Engineer: Which surface does the binder cover? It is a nanobody against a thioredoxin from Pseudomonadota, and both chains are numbered sequentially, without an antibody numbering scheme.

Target: MDYQDNIQEINDNDFNIVVLQSKSPVLVDFWAEWCSPCKSMIPILQDISKKYVKKLKLVKINIEKNAIIQEKYLIRSIPTLLLFFNQNLLGTKIGVSSQKELEFFIDSYLKKL

Starting binder: QVQLQESGGGTVQPGGSLKLSCSAAPESFKKFKIAGWFRQAPGQEREFVAGIVISGGSAYYADSVKGRFTISRDNAMNAVYLQMNSVKAEDTAVYYCAANGKYASLRREKWYDYWGQGTQVTVSS

Predicted complex (target, then binder):
């Protein structure tokens, strides 16, 4: 399997098309380059992207480069993960998560769909 | 209540240097994750100058001050500093220290919970 699972970086202008208009649930990672806890989650998020490849889209948004979406959803700390589906915010996970914690969070919302 | 206290403001000639200090009580300072300096000239919006991650000391600067100003922190002294070198007339402003107990944007003032009263810096020939 030679497939790259890099999480797509999006900006404020991409959010409506990539996240809100997505036909799949979208997990949005709010991060910054200076945020060591955010960077510690990169391997976990890459594994999640692979595990949920047909069930969930993962994207990331750098809060230092993109203010509009951060302000709209009141992201007051990072890392923060938002889960969207069908134009709605389904759930929020604040802070560093283990892979098991994140899978539980995702699965709890996906099974309601 | 967290209180930040700035000091070191004053009048300086163009090309000169000035060092601003910002301190807090030890029990407050040890909770900070980020700190920064902002400034406001008369009739202008407050703008970002420099920010620092307290634990690692990584620093970030506005383009207008990069290479001239240095932000630092001294955790033993519970303080954050702004060393201002090669100052210009456009650096004239009230300088505010800010801090936050969570990791949030370094560059945007709305994400800082704690603020000092400000200290005036005037660059005049």
């Amino acid at each position: 399997m030679d497939y790259q699972d890099n999480i797509q970086e999006i900006n404020d202008n991409d959010f409506n098309i990539v996240v809100l208009q997505s036909k799949s649930p979208v997990l949005v990672d709010f991060w910054a380059e200076w945020c060591s806890p955010c960077k510690s989650m990169i391997p976990i998020l890459q594994d999640i992207s692979k595990k949920y490849v047909k069930k969930l889209k993962l994207v990331k948004i750098n809060i230092e480069k993109n203010a509009i979406i951060q302000e709209k959803y009141l992201i007051r700390s990072i890392p923060t993960l938002l889960l969207f589906f069908n134009q709605n915010l389904l759930g929020t996970k604040i802070g560093v998560s283990s892979q098991k914690e994140l899978e539980f969070f995702i699965d709890s919302y996906l099974k309601k769909l | 209540q967290v209180q930040l206290q700035e000091s070191g403001g004053g009048t300086v000639q163009p090309g000169g240097s000035l060092k601003l200090s910002c301190s807090a009580a030890p029990e407050s300072f040890k909770k900070f994750k980020i700190a920064g300096w902002f400034r406001q000239a008369p009739g202008q919006e407050r703008e970002f100058v420099a920010g620092i991650v307290i634990s690692g000391g990584s620093a970030y600067y506005a383009d207008s001050v990069k290479g001239r100003f240095t932000i630092s922190r001294d955790n033993a002294m519970n303080a954050v500093y702004l060393q201002m070198n090669s100052v210009k007339a456009e650096d004239t402003a009230v300088y505010y220290c800010a801090a936050n107990g969570k990791y949030a944007s370094l560059r945007r003032e709305k994400w800082y919970d704690y603020w000092g009263q400000g200290t005036q810096v005037t660059v005049s020939s």

Analyst: It covers the target's loop residues W34, I63, E64 and L74 through I78, along with the helical P37, A67, Q70 and E71. CDR3 makes most of the contacts, while the binder's V53 and Y60 in CDR2 rest against target W34. All structures and outcomes here are model predictions, plausible but untested by experiment.

Engineer: What does the swap A104S in the binder's CDR3 do?

Analyst: Computed binding goes up sharply, and this becomes the working design. Like the alanine, the serine only grazes the target's W34, I63, E64 and R76, but binder R108 gains packing and a salt bridge with target E64. A small hydroxyl may help settle the loop, though its own contacts don't explain the gain.

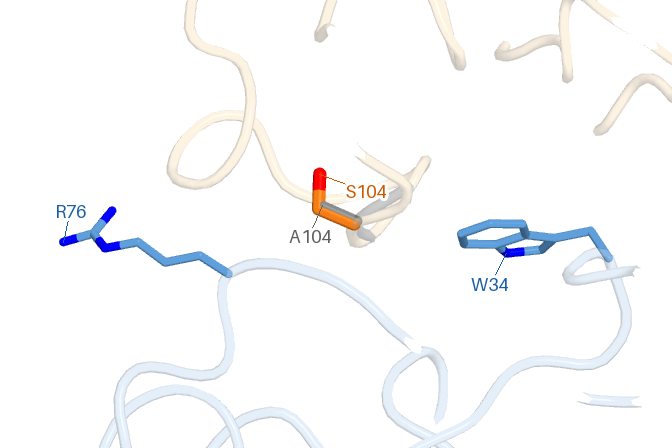
A104S near target W34 and R76, with the old side chain gray, the new one orange and target residues blue. The close-ups each come from a single predicted structure, whose polar contacts are dashed; the text follows the consensus of the predictions, so the two can differ.

Engineer: What about Y103S with S105L, both in CDR3?

Analyst: The pair scores far below the working design, with no reliable binding pose. Binder Y103 lies against target W34 and P37 and makes a backbone hydrogen bond with I78, while binder S105 hydrogen-bonds to target E64. Serine lacks the ring and leucine lacks the hydroxyl, so either could be responsible.

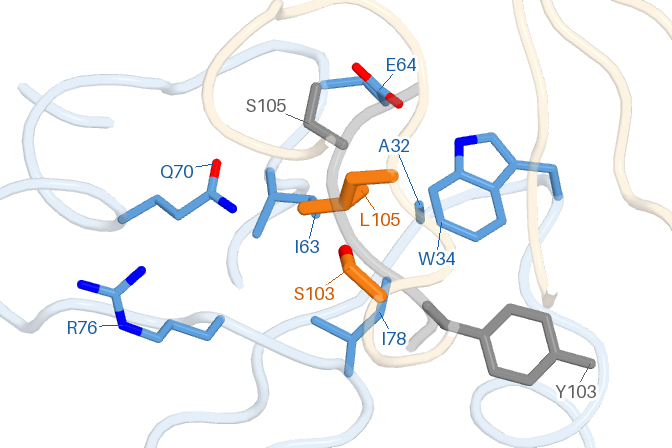
S105L and Y103S laid onto the earlier design's pose, near target W34, E64 and I78.

Engineer: And F32L in CDR1, S58E and Y60F in CDR2, and K102V in CDR3?

Analyst: Together they are predicted to be beneficial, and all four carry forward. Binder position 32 makes no lasting contact either way, and E58 now brushes target W34. F60 keeps the tyrosine's contact with W34, as V102 keeps the lysine's with target S77. Binder S104 gains a hydrogen bond to the backbone of target R76, while R108 loses its salt bridge with E64. No single swap can take the credit.

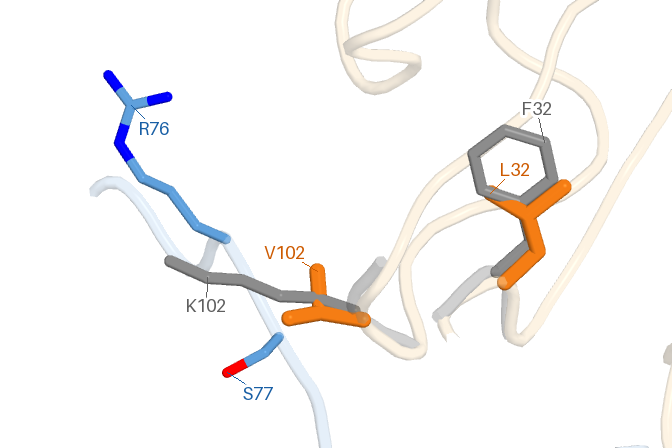
K102V and F32L, with target R76 and S77.

Engineer: How do G56S in CDR2 and K110R in CDR3 fare?

Analyst: They score above the working design and join it. Binder position 56 has no consistent target contact before or after. In the design so far, K110 both touches target E71 and forms a salt bridge with it, and R110 keeps the salt bridge. Arginine's broad charged group suits a carboxylate, but the contacts don't show which swap helps.

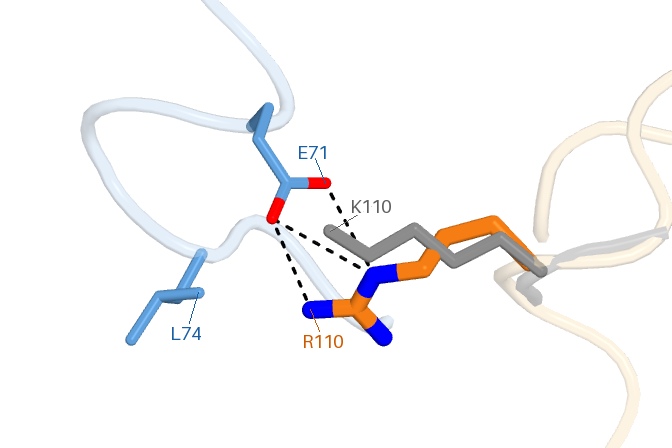
K110R beside target E71 and L74.

Engineer: What happens with I34F, in the binder's CDR1?

Analyst: Computed binding drops steeply, so the isoleucine stays. Both side chains sit against the target's W34, and binder S104 even gains a hydrogen bond to target Q70. The contacts don't account for the drop, though a rigid ring may be too bulky here.

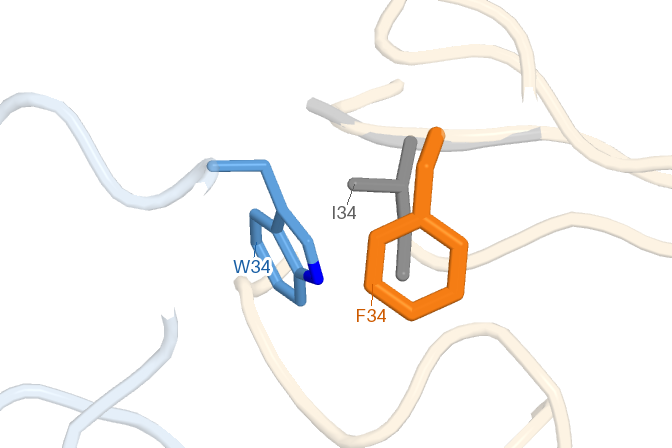
Binder I34F beside target W34.

Engineer: And R108Y in CDR3?

Analyst: It is expected to hurt, and is not kept. Binder R108 hydrogen-bonds to the target's I63 backbone and to Q70, and rests on A67. Tyrosine keeps A67 but trades those bonds for packing on E64 and a bond to its backbone. Binder R107 gains a backbone bond to E64, and S104 loses its bond to R76. Arginine's several donors probably bridge this polar patch better than one hydroxyl.

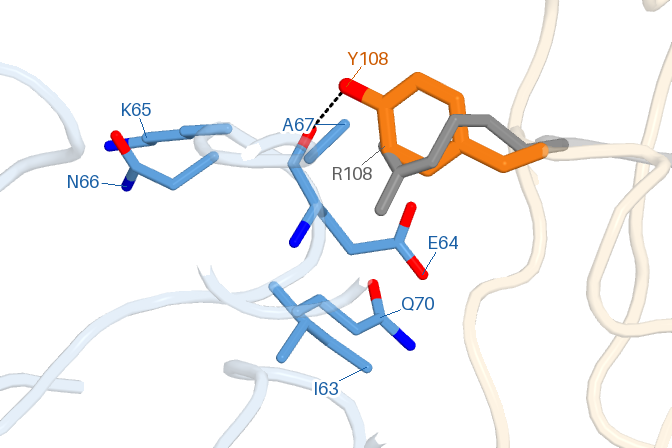
R108Y among target I63, E64, A67 and Q70.

Engineer: What does Y103R do?

Analyst: It scores below the working design. The arginine retains the contacts with target W34 and P37 and the backbone bond with I78, so no missing contact explains it. A flexible, charged chain presumably fits this nonpolar surface less well than a flat ring.

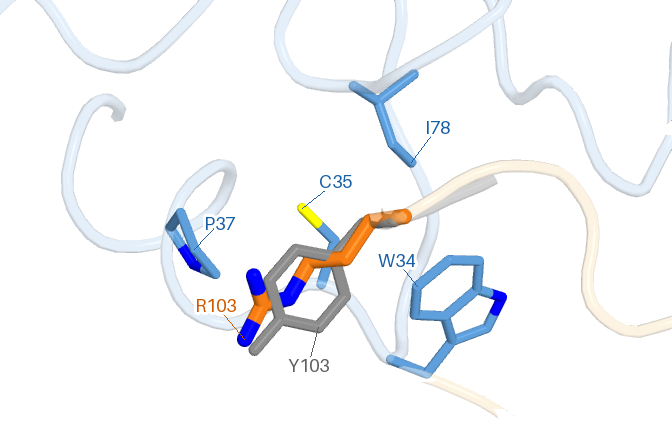
Y103R against target W34, P37 and I78.

Engineer: How about R110G?

Analyst: That is predicted to be strongly deleterious. The salt bridge with target E71 disappears, and although the glycine makes a backbone hydrogen bond to target R76, binder S104 loses its own bond to that residue. The charge pair probably matters, and glycine may also loosen the loop.

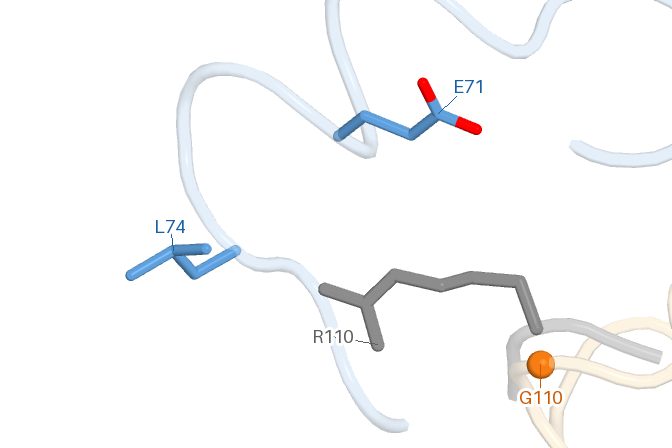
R110G near target E71 and L74.

Engineer: What if I34M, S105D, R110T and W111G come together?

Analyst: Computed binding falls a long way, and the model cannot place the binder with confidence. In the working design, W111 spreads over the target's Q70, E71, L74, I75 and R76, which glycine cannot do. Threonine removes the charge facing target E71, aspartate puts like charge beside target E64, and methionine reshapes the contact with target W34. Their shares can't be separated.

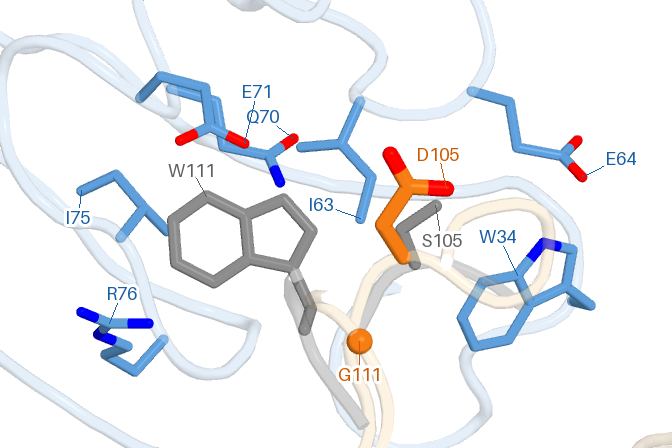
W111G and S105D, with target E64, Q70, E71, I75 and R76.

Engineer: And S104Y?

Analyst: It is expected to hurt badly, and no dependable pose emerges. Binder S104 hydrogen-bonds to the backbone of target R76. Since alanine and serine both allow a pose, the likely problem is a large ring in a tight space.

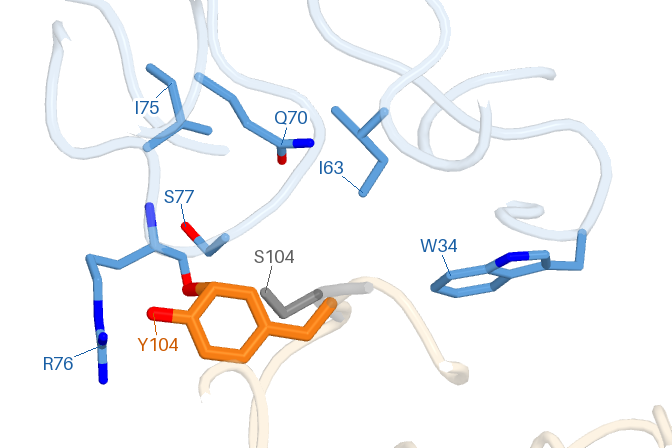
S104Y among target W34, I63, Q70 and R76.

Engineer: What does Y103I give?

Analyst: A large fall in computed binding. Isoleucine keeps the contacts with target W34 and P37 and the backbone bond with I78, and even adds packing on I78, so the contacts leave the fall unexplained. Taken with the arginine result, it suggests that tyrosine offers something beyond nonpolar bulk, perhaps its flat aromatic face.

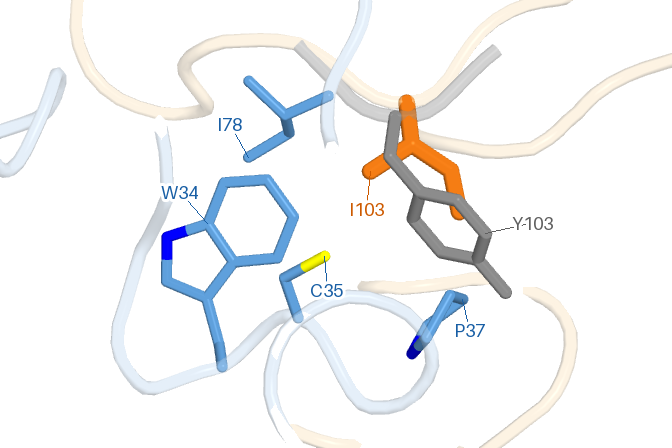
Y103I against target W34, P37 and I78.

Engineer: How do S104V, R107Y, R110Y and W111H fare as a set?

Analyst: They score well below the working design, with no convincing pose. Valine lacks the hydroxyl for bonding to target R76, tyrosine at 110 cannot form a salt bridge with target E71, and histidine offers less surface than tryptophan. Binder R107 only skims target E64 in the working design. No one swap can be blamed.

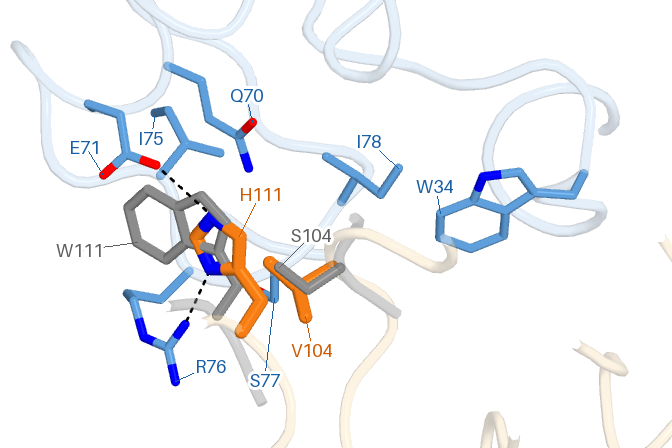
S104V and W111H, with target Q70, E71, I75 and R76.

Engineer: What about R108Y paired with W111Y?

Analyst: The pair is predicted to be highly deleterious. Binder Y108 retains only target A67, and Y111 reaches only Q70 and R76, giving up E71, L74 and I75. Binder S105 loses its bond to target E64. In exchange, binder R107 gains a salt bridge with E64, and R110 gains packing on E71 and a backbone bond to R76. Since R108Y alone costs less, the smaller ring at 111 probably adds to the loss.

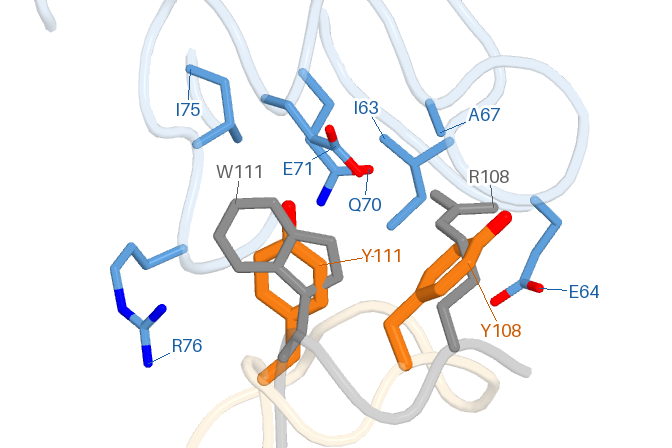
W111Y and R108Y, with target I63, A67, Q70, E71 and R76.

Engineer: And L106Y with W111T, both in CDR3?

Analyst: Computed binding goes down markedly. Binder L106 touches target W34 and makes a backbone hydrogen bond to E64, whereas tyrosine lies against both without that bond. T111 scarcely reaches target R76, and binder S104 loses its bond there. Losing the tryptophan's broad contact is a plausible cause, but neither swap is tested alone.

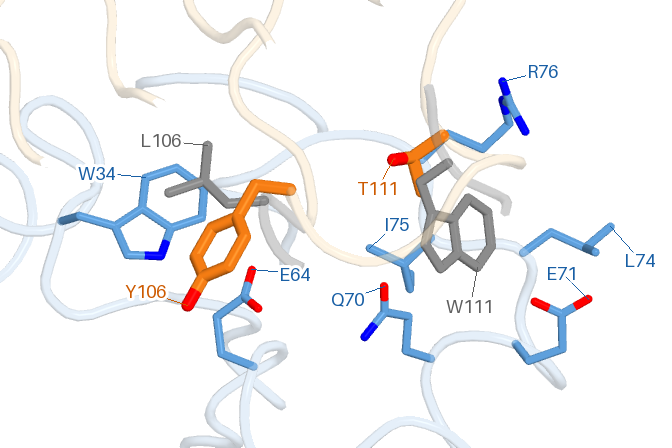
W111T and L106Y, with target W34, E64, Q70, L74 and R76.

Engineer: What do I34V and Y103E do together?

Analyst: They are expected to hurt greatly, and the binder's placement becomes uncertain. Both original side chains lean on target W34. Valine shortens one, and glutamate replaces the other's ring with a charge, likely a poor match for that nonpolar surface. The two effects can't be told apart.

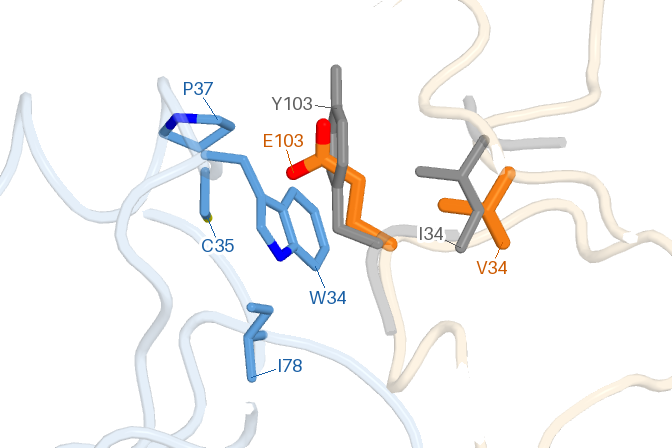
Binder Y103E and I34V near target W34, P37 and I78.

Engineer: How about Y103Q, S105D, L106R and R108Q?

Analyst: This variant scores far below the working design and has no trustworthy pose. It replaces two side chains that cover target W34 with polar ones, puts an acid near target E64, and shortens the residue linking target I63 and Q70. Any of these could contribute.

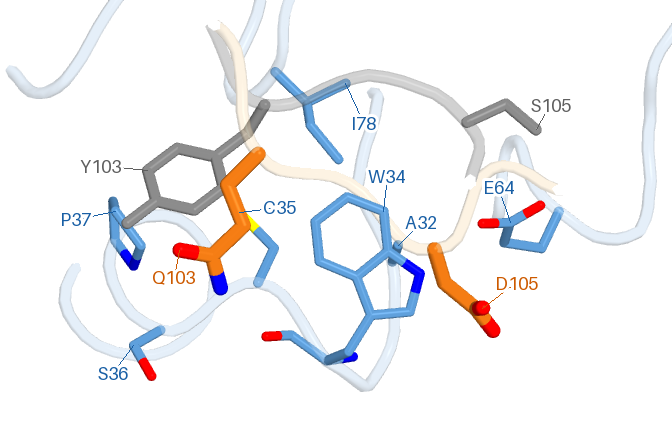
Y103Q and S105D laid onto the earlier design's pose, near target W34, P37, E64 and I78.

Engineer: And V102F, L106Y, R107V and D113S, all in CDR3?

Analyst: Computed binding goes down heavily, again without a settled pose. Larger rings replace the binder's V102, against target S77, and L106, against target W34. Valine removes a positive charge near target E64, and serine cannot keep D113's salt bridge with target R76. The trial doesn't isolate a cause.

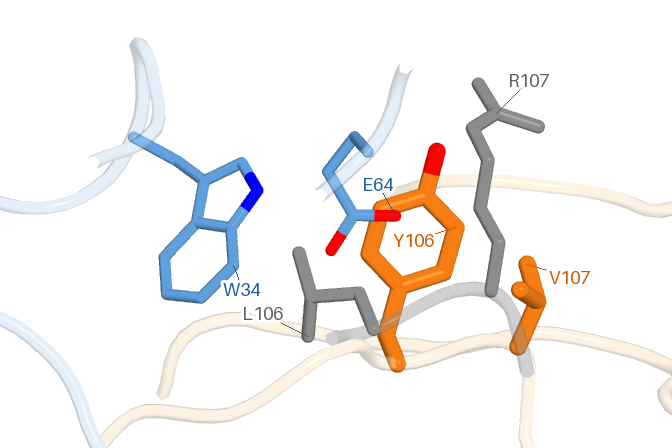
L106Y and R107V near target W34 and E64.

Engineer: Which design comes out best overall?

Analyst: The working design from the fourth trial, carrying F32L, G56S, S58E, Y60F, K102V, A104S and K110R. It scores far above the start, and its predicted interface is confident.

Final binder: QVQLQESGGGTVQPGGSLKLSCSAAPESFKKLKIAGWFRQAPGQEREFVAGIVISSGEAFYADSVKGRFTISRDNAMNAVYLQMNSVKAEDTAVYYCAANGVYSSLRRERWYDYWGQGTQVTVSS

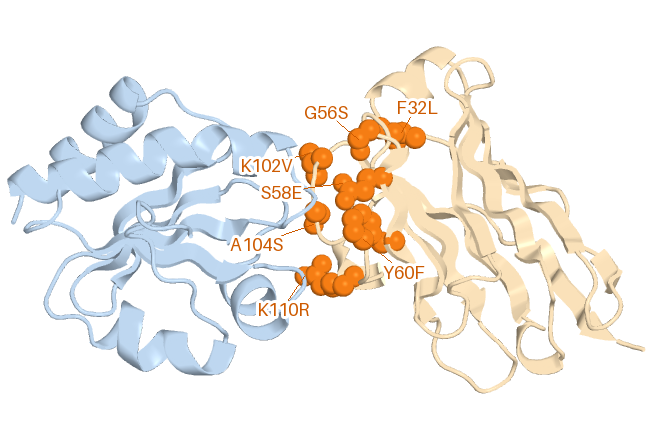
The final complex, with the target pale blue, the binder pale orange and side chains that differ from the start as orange spheres.

Engineer: So what does this target want from a binder?

Analyst: The predictions favor nonpolar cover for target W34, supplied by the binder's I34, V53, F60, Y103 and L106, with tyrosine preferred at 103, where it also meets P37. They favor a small serine at binder 104 by the target's R76 backbone, and arginine at 108 spanning I63 and Q70. Binder 110 does best with a positive charge facing target E71.

The best design also keeps the binder's broad W111 across target Q70, E71 and L74 through R76, S105 bonded to E64, V102 against S77, and D113 paired with R76, though these positions change only in combined trials. The predictions argue against large rings at binder 34 and 104, tyrosine at 108, glycine at 110, replacing Y103, and probably shrinking W111.